Client: A loop tryptophan sits amid methionines and arginines at this site on the YedD-like protein from Raoultella sp. BIGb0138. I have an 80-residue minibinder for it.

Target: MKKIVIAGALFTLAGCVQVDNYDEVVKAPAPAGLEGYWQSKGPQSEMMSPDAIASLMVTKNGDTFDCRQWQRVIALPGKLMQRDDQVYNVTSGLDVYPVERSGNTLRYDRMTLTRVDRLTAECEQAWKKAAAETSAP

Starting binder: MDEEKKKEVKKQVLKEVPEFEKFAKKYIKNEEDFEQAKDWFLWFLKNGLISDEVINPSEMNEDQKEFYEYIKKRIKKLRQ

Consultant: The structures and binding outcomes here are all computed, and none has been measured. Each mutant is built from the running best and compared with it.

Client: What does D33R+K46Y do to the starting binder?

Consultant: Predicted binding is much weaker. Binder Asp33 originally hydrogen-bonds to target Ser45 and the Glu46 backbone, while binder Lys46 forms a salt bridge with target Asp95. Neither replacement keeps the original charge, which may matter, but the mutant cannot be placed reliably.

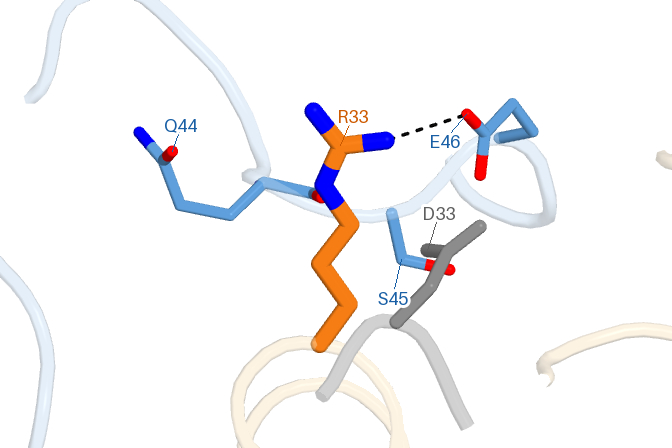
D33R is shown by target Gln44, Ser45 and Glu46, with the old side chain gray, the new one orange and target residues blue. In every panel, a dashed line is a polar contact in that particular model; some don't hold up in repeat predictions, and the text doesn't count them.

Client: And D39S+Q64V?

Consultant: The modelled interface improves, making this the running best. On binder helix 2, Ser39 gives up a salt bridge to target Arg110 but hydrogen-bonds to target Asp109, probably relieving repulsion between two acids. On helix 3, Val64 loses glutamine's backbone hydrogen bonds but stays against the nonpolar target Met47. Either change could be responsible.

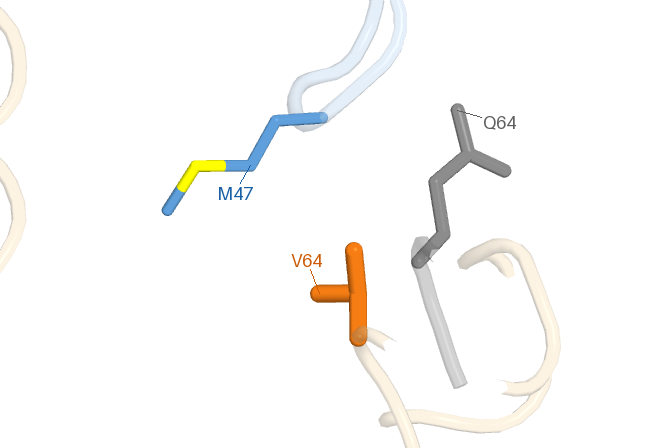
Q64V is shown beside target Met47.

Client: What about Q36N+D63N?

Consultant: It is predicted to bind more weakly. The shortened binder residue 36 moves from target Pro43 to Gln44, and binder Asn63 only grazes target Met47, where aspartate has no steady partner. Binder Phe20 and Ala24 also leave that methionine, which may contribute.

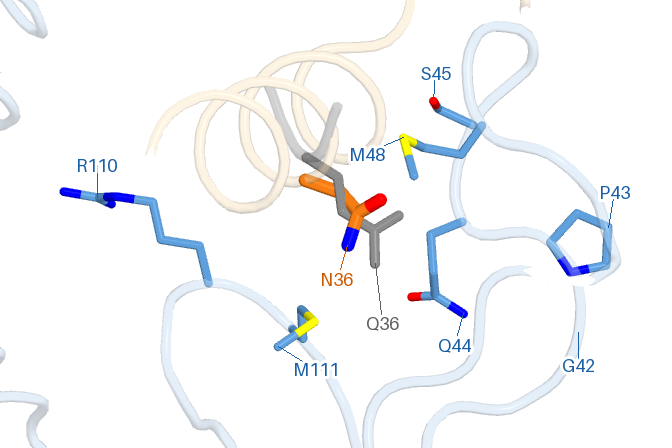
Q36N is shown near target Pro43, Gln44 and Arg110.

Client: How does Y27Q+F41R fare?

Consultant: The modelled interface deteriorates sharply, with no dependable placement. In the running best, binder Tyr27 rests on target Met47 and binder Phe41 brushes target Trp70. Polar replacements could disrupt that packing or the binder's own core.

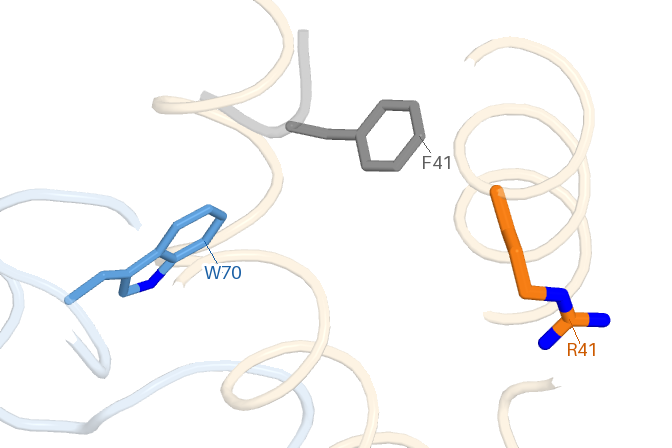
F41R is overlaid on the earlier pose beside target Trp70.

Client: What happens with F20Y+A24G+F41M?

Consultant: Predicted binding is weaker. Binder Met41 reaches target Met48 and Trp70, but binder positions 20, 24 and 27 all lose target Met47. That loss may outweigh the gain, and glycine may also loosen helix 1.

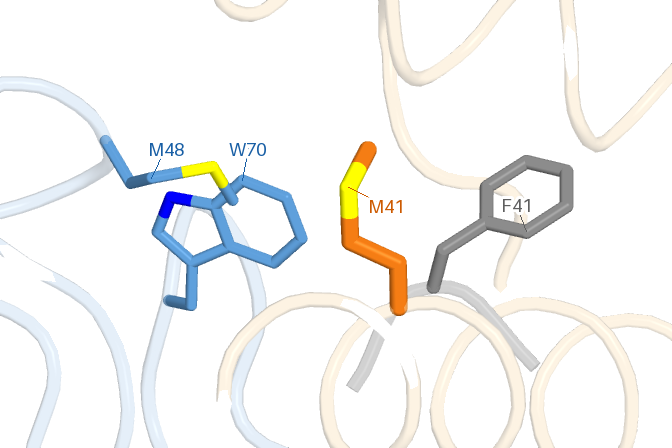
F41M is shown with target Met48 and Trp70.

Client: And E3D+K38I?

Consultant: Predicted binding is essentially unchanged, so the running best stays. Shortening binder Glu3 loses its contacts with target Asn21 and Tyr22, while binder Ile38 finds target Arg110, which the lysine does not engage. The effects may cancel or both be small.

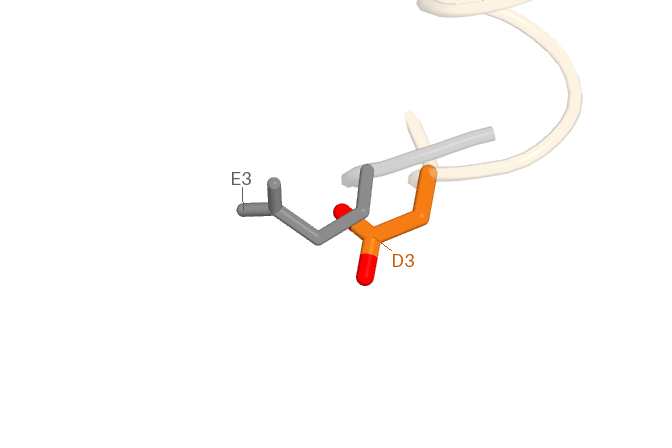
E3D is shown with no target residue near enough to draw.

Client: What comes of I50S+V54R?

Consultant: This mutant is predicted to bind far more weakly. Binder Ile50 lies against target Gly93, and binder Val54 makes a backbone hydrogen bond with target Arg72. Neither replacement holds a contact, and the binder shifts. An added arginine near target Arg72 may be unwelcome.

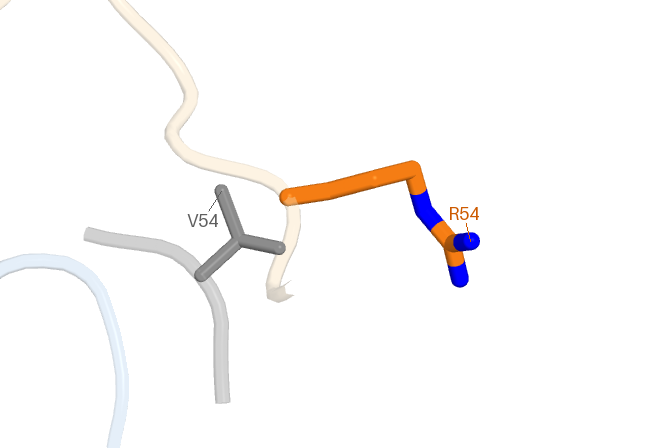
V54R is shown with the old binder overlaid on the new pose.

Client: How about K7R+K10E+E35K?

Consultant: The modelled interface is about as good as before, and the changes are not kept. Binder position 7 trades target Asp20 for Leu94 and the Val19 backbone, while binder Glu10 loses lysine's hydrogen bond to the target Leu94 backbone. Binder residue 35 stays against target Arg110 despite now sharing its charge. These positions appear fairly tolerant.

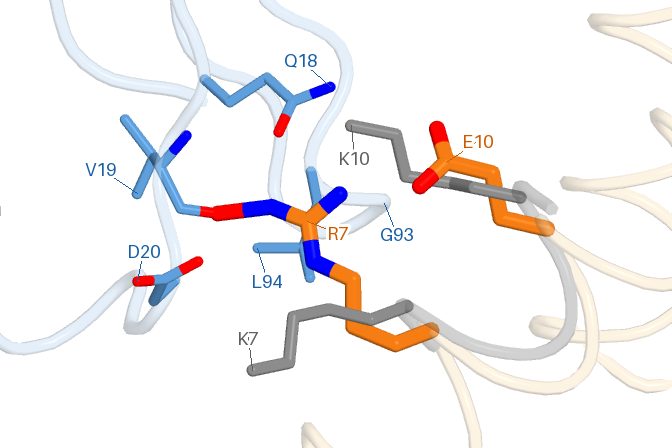
K7R and K10E are shown near target Val19, Asp20 and Leu94.

Client: What does W40Q+W43I do?

Consultant: Predicted binding is much weaker. Binder Trp40 nestles among target residues including Ala52, Ile53, Ala54, Arg68 and Met111. Binder Trp43 covers target Asp66, Arg68, Ile74, Leu76 and Tyr97 and hydrogen-bonds to Asp95. Gln40 manages only target Met48 and the Ala52 backbone, and Ile43 only Arg68 and Ile74. The smaller side chains probably cannot fill the space the broad rings occupy.

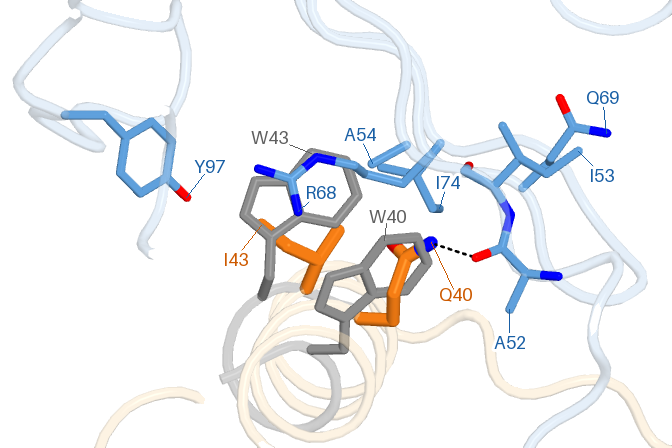
W40Q and W43I are shown among target Ala52, Arg68, Ile74 and Tyr97.

Client: And E35D+F44K?

Consultant: The modelled interface deteriorates greatly, leaving no trustworthy arrangement. Beforehand, binder Glu35 touches target Arg110, and binder Phe44 sits against target Arg68, Trp70 and Ile74. Lysine would replace a nonpolar ring with a positive charge beside an arginine, a plausible cause.

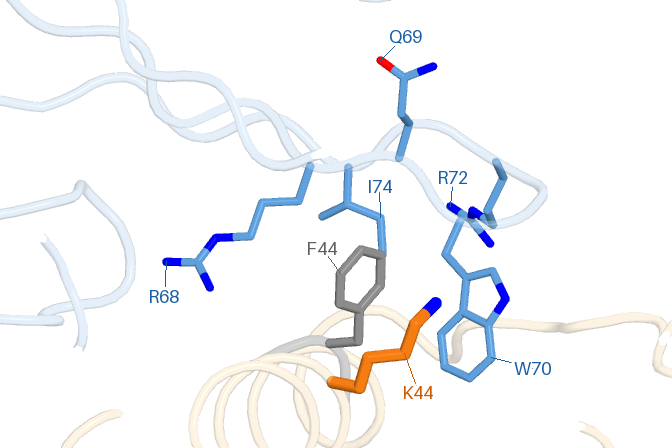
F44K is shown near target Arg68, Trp70 and Ile74.

Client: What about K10F+F44Q?

Consultant: It is predicted to bind more weakly. Binder Gln44 keeps target Trp70 but loses Arg68 and Ile74, and binder Phe10 forfeits the hydrogen bond to target Leu94. Both mutants at position 44 suggest a preference for the ring, though neither isolates it.

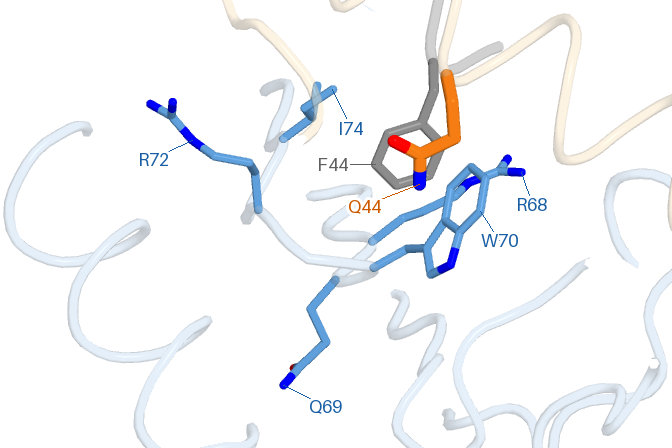
F44Q is shown with target Arg68, Trp70 and Ile74.

Client: How does K46Y+Y68I compare?

Consultant: Predicted binding is weaker. Binder Tyr46 retains a hydrogen bond to the target Gly93 backbone but cannot form lysine's salt bridge with target Asp95. The binder shifts, and its residue 68 has no steady partner before or after. The missing charge pair may be the cost.

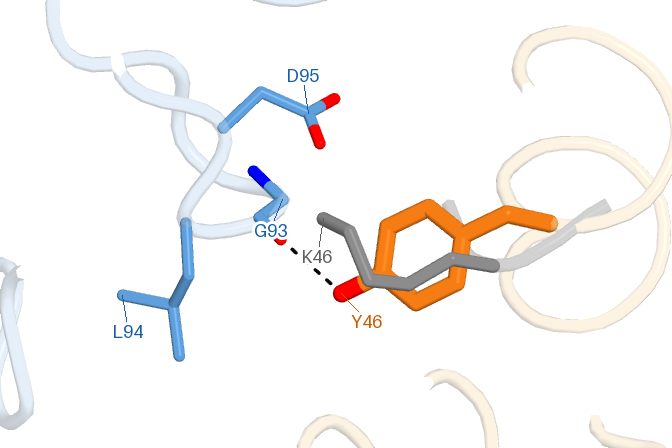
K46Y is shown beside target Gly93, Leu94 and Asp95.

Client: And F20E+Y27I+M60L?

Consultant: This one is predicted to bind much more weakly. Binder positions 20 and 27 let go of target Met47, binder position 60 leaves target Gln71, and the pose moves. Methionine packs well against aromatic rings, so removing them probably contributes.

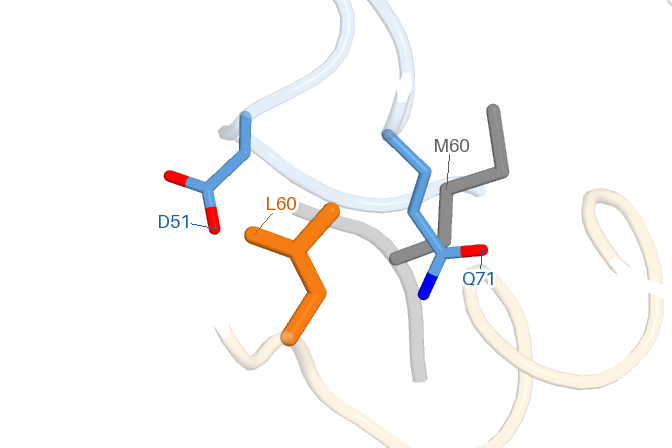
M60L is shown near target Asp51 and Gln71.

Client: What happens with Y27P+E53Y?

Consultant: Predicted binding is far weaker, and the binder's position is uncertain. The changes remove binder Tyr27 from target Met47 and break binder Glu53's salt bridge with target Arg72. Proline may also distort helix 1.

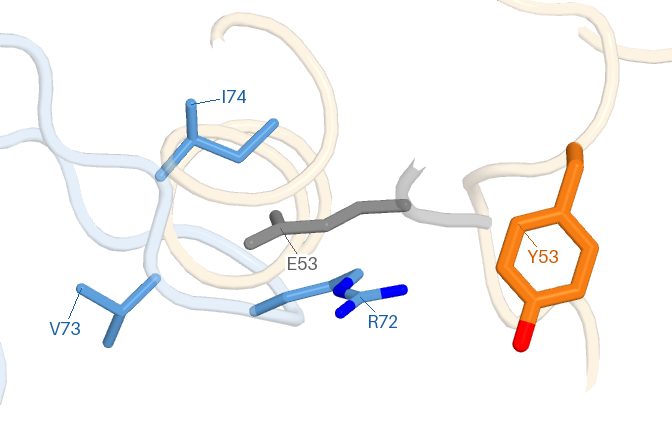
E53Y is overlaid on the earlier pose by target Arg72, Val73 and Ile74.

Client: What about N47D+Y68L?

Consultant: It is predicted to bind more tightly and becomes the running best. Binder Asn47 touches target Leu76 and hydrogen-bonds to Asp95. In a shifted pose, Asp47 instead forms a salt bridge with target Arg72 and touches Ile74. Binder Leu68 settles against target Trp70 and Gln71, where the tyrosine has no steady contact. Charge pairing and nonpolar packing may both help.

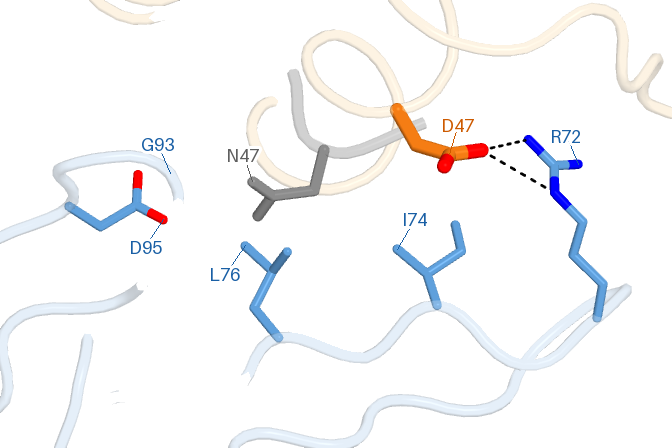
N47D is shown among target Arg72, Ile74, Leu76 and Asp95.

Client: And E3D+I28V+Q36N?

Consultant: Predicted binding is stronger, so these changes carry forward too. Binder Asp3 keeps target Asn21 and Tyr22, adds Leu94 and avoids glutamate's closeness to the acidic target Asp23. Binder Asn36 gives up target Met111 but gains a hydrogen bond to the Gln44 backbone. Binder Val28 skims target Ser45 and Met47, where isoleucine holds no contact. E3D and Q36N appear earlier in mutants that bring no gain, so their value may depend on the pose or the accompanying changes.

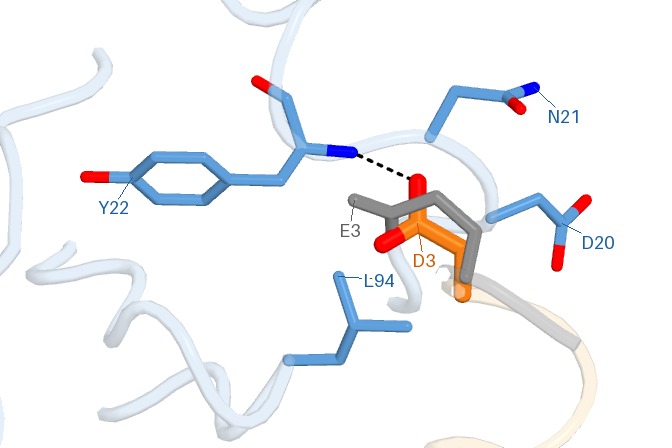
E3D is shown with target Asp20, Asn21, Tyr22 and Leu94.

Client: How does D33G+E53L fare?

Consultant: The modelled interface deteriorates. Binder Gly33 loses aspartate's hydrogen bonds to target Ser45 and the Glu46 backbone, and binder Lys29 loses its salt bridge to that glutamate. Binder Leu53 still leans on target Arg72 as Glu53 does, so the contacts point toward position 33 without proving it.

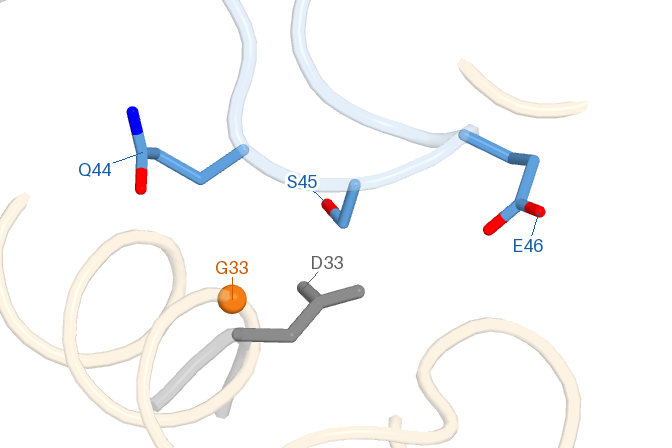
D33G is shown beside target Gln44, Ser45 and Glu46.

Client: And E53L+L68K?

Consultant: Predicted binding is much weaker. The binder shifts, its position 53 leaves target Arg72, and its Lys68 loses leucine's packing against target Trp70 and Gln71. E53L also occurs in the previous, milder setback, so a charge at position 68 is the likelier problem.

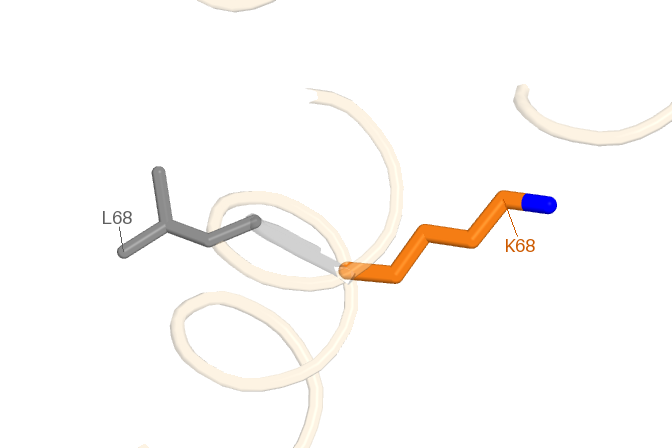
L68K is shown with no target residue near enough to draw.

Client: Which design is best overall?

Consultant: The one carrying E3D+I28V+Q36N+D39S+N47D+Q64V+Y68L. It is predicted to bind far more tightly than the start, with a confidently modelled interface.

Final binder: MDDEKKKEVKKQVLKEVPEFEKFAKKYVKNEEDFENAKSWFLWFLKDGLISDEVINPSEMNEDVKEFLEYIKKRIKKLRQ

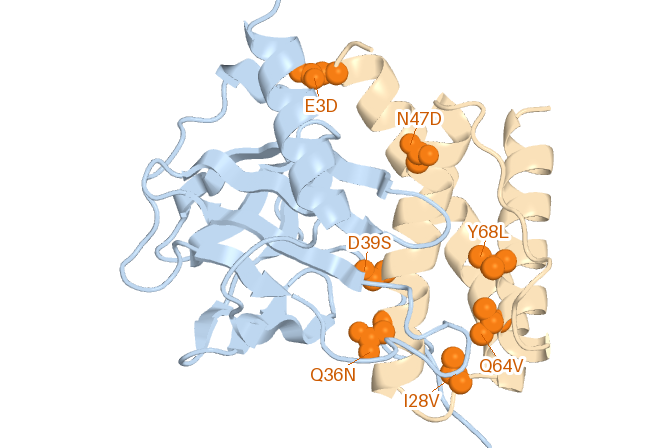
The final complex is shown with the target pale blue, the binder pale orange and the changed side chains as orange spheres.

Client: What does this target want from a binder?

Consultant: The predictions favor an aromatic center on binder helix 2, with Trp40, Trp43 and Phe44 covering the surface around target Arg68, Trp70 and Ile74. Nonpolar packing flanks it: binder Phe20, Tyr27, Val64 and Phe67 surround target Met47, and binder Leu68 meets target Trp70.

Around that center, they favor matched polar partners. These are an acid at binder 47 for target Arg72, lysine at binder 46 for target Asp95, and a small neutral hydrogen-bonding side chain at binder 39 for target Asp109. Binder Asp33 and Asn36 supply short polar side chains for the target's Gln44 to Glu46 loop.

The predictions argue against shrinking the tryptophans, stripping the rings from around target Met47, putting lysine at binder 44 or 68, or introducing glycine or proline into the helices. Since every mutant combines changes, each single-position preference remains an inference.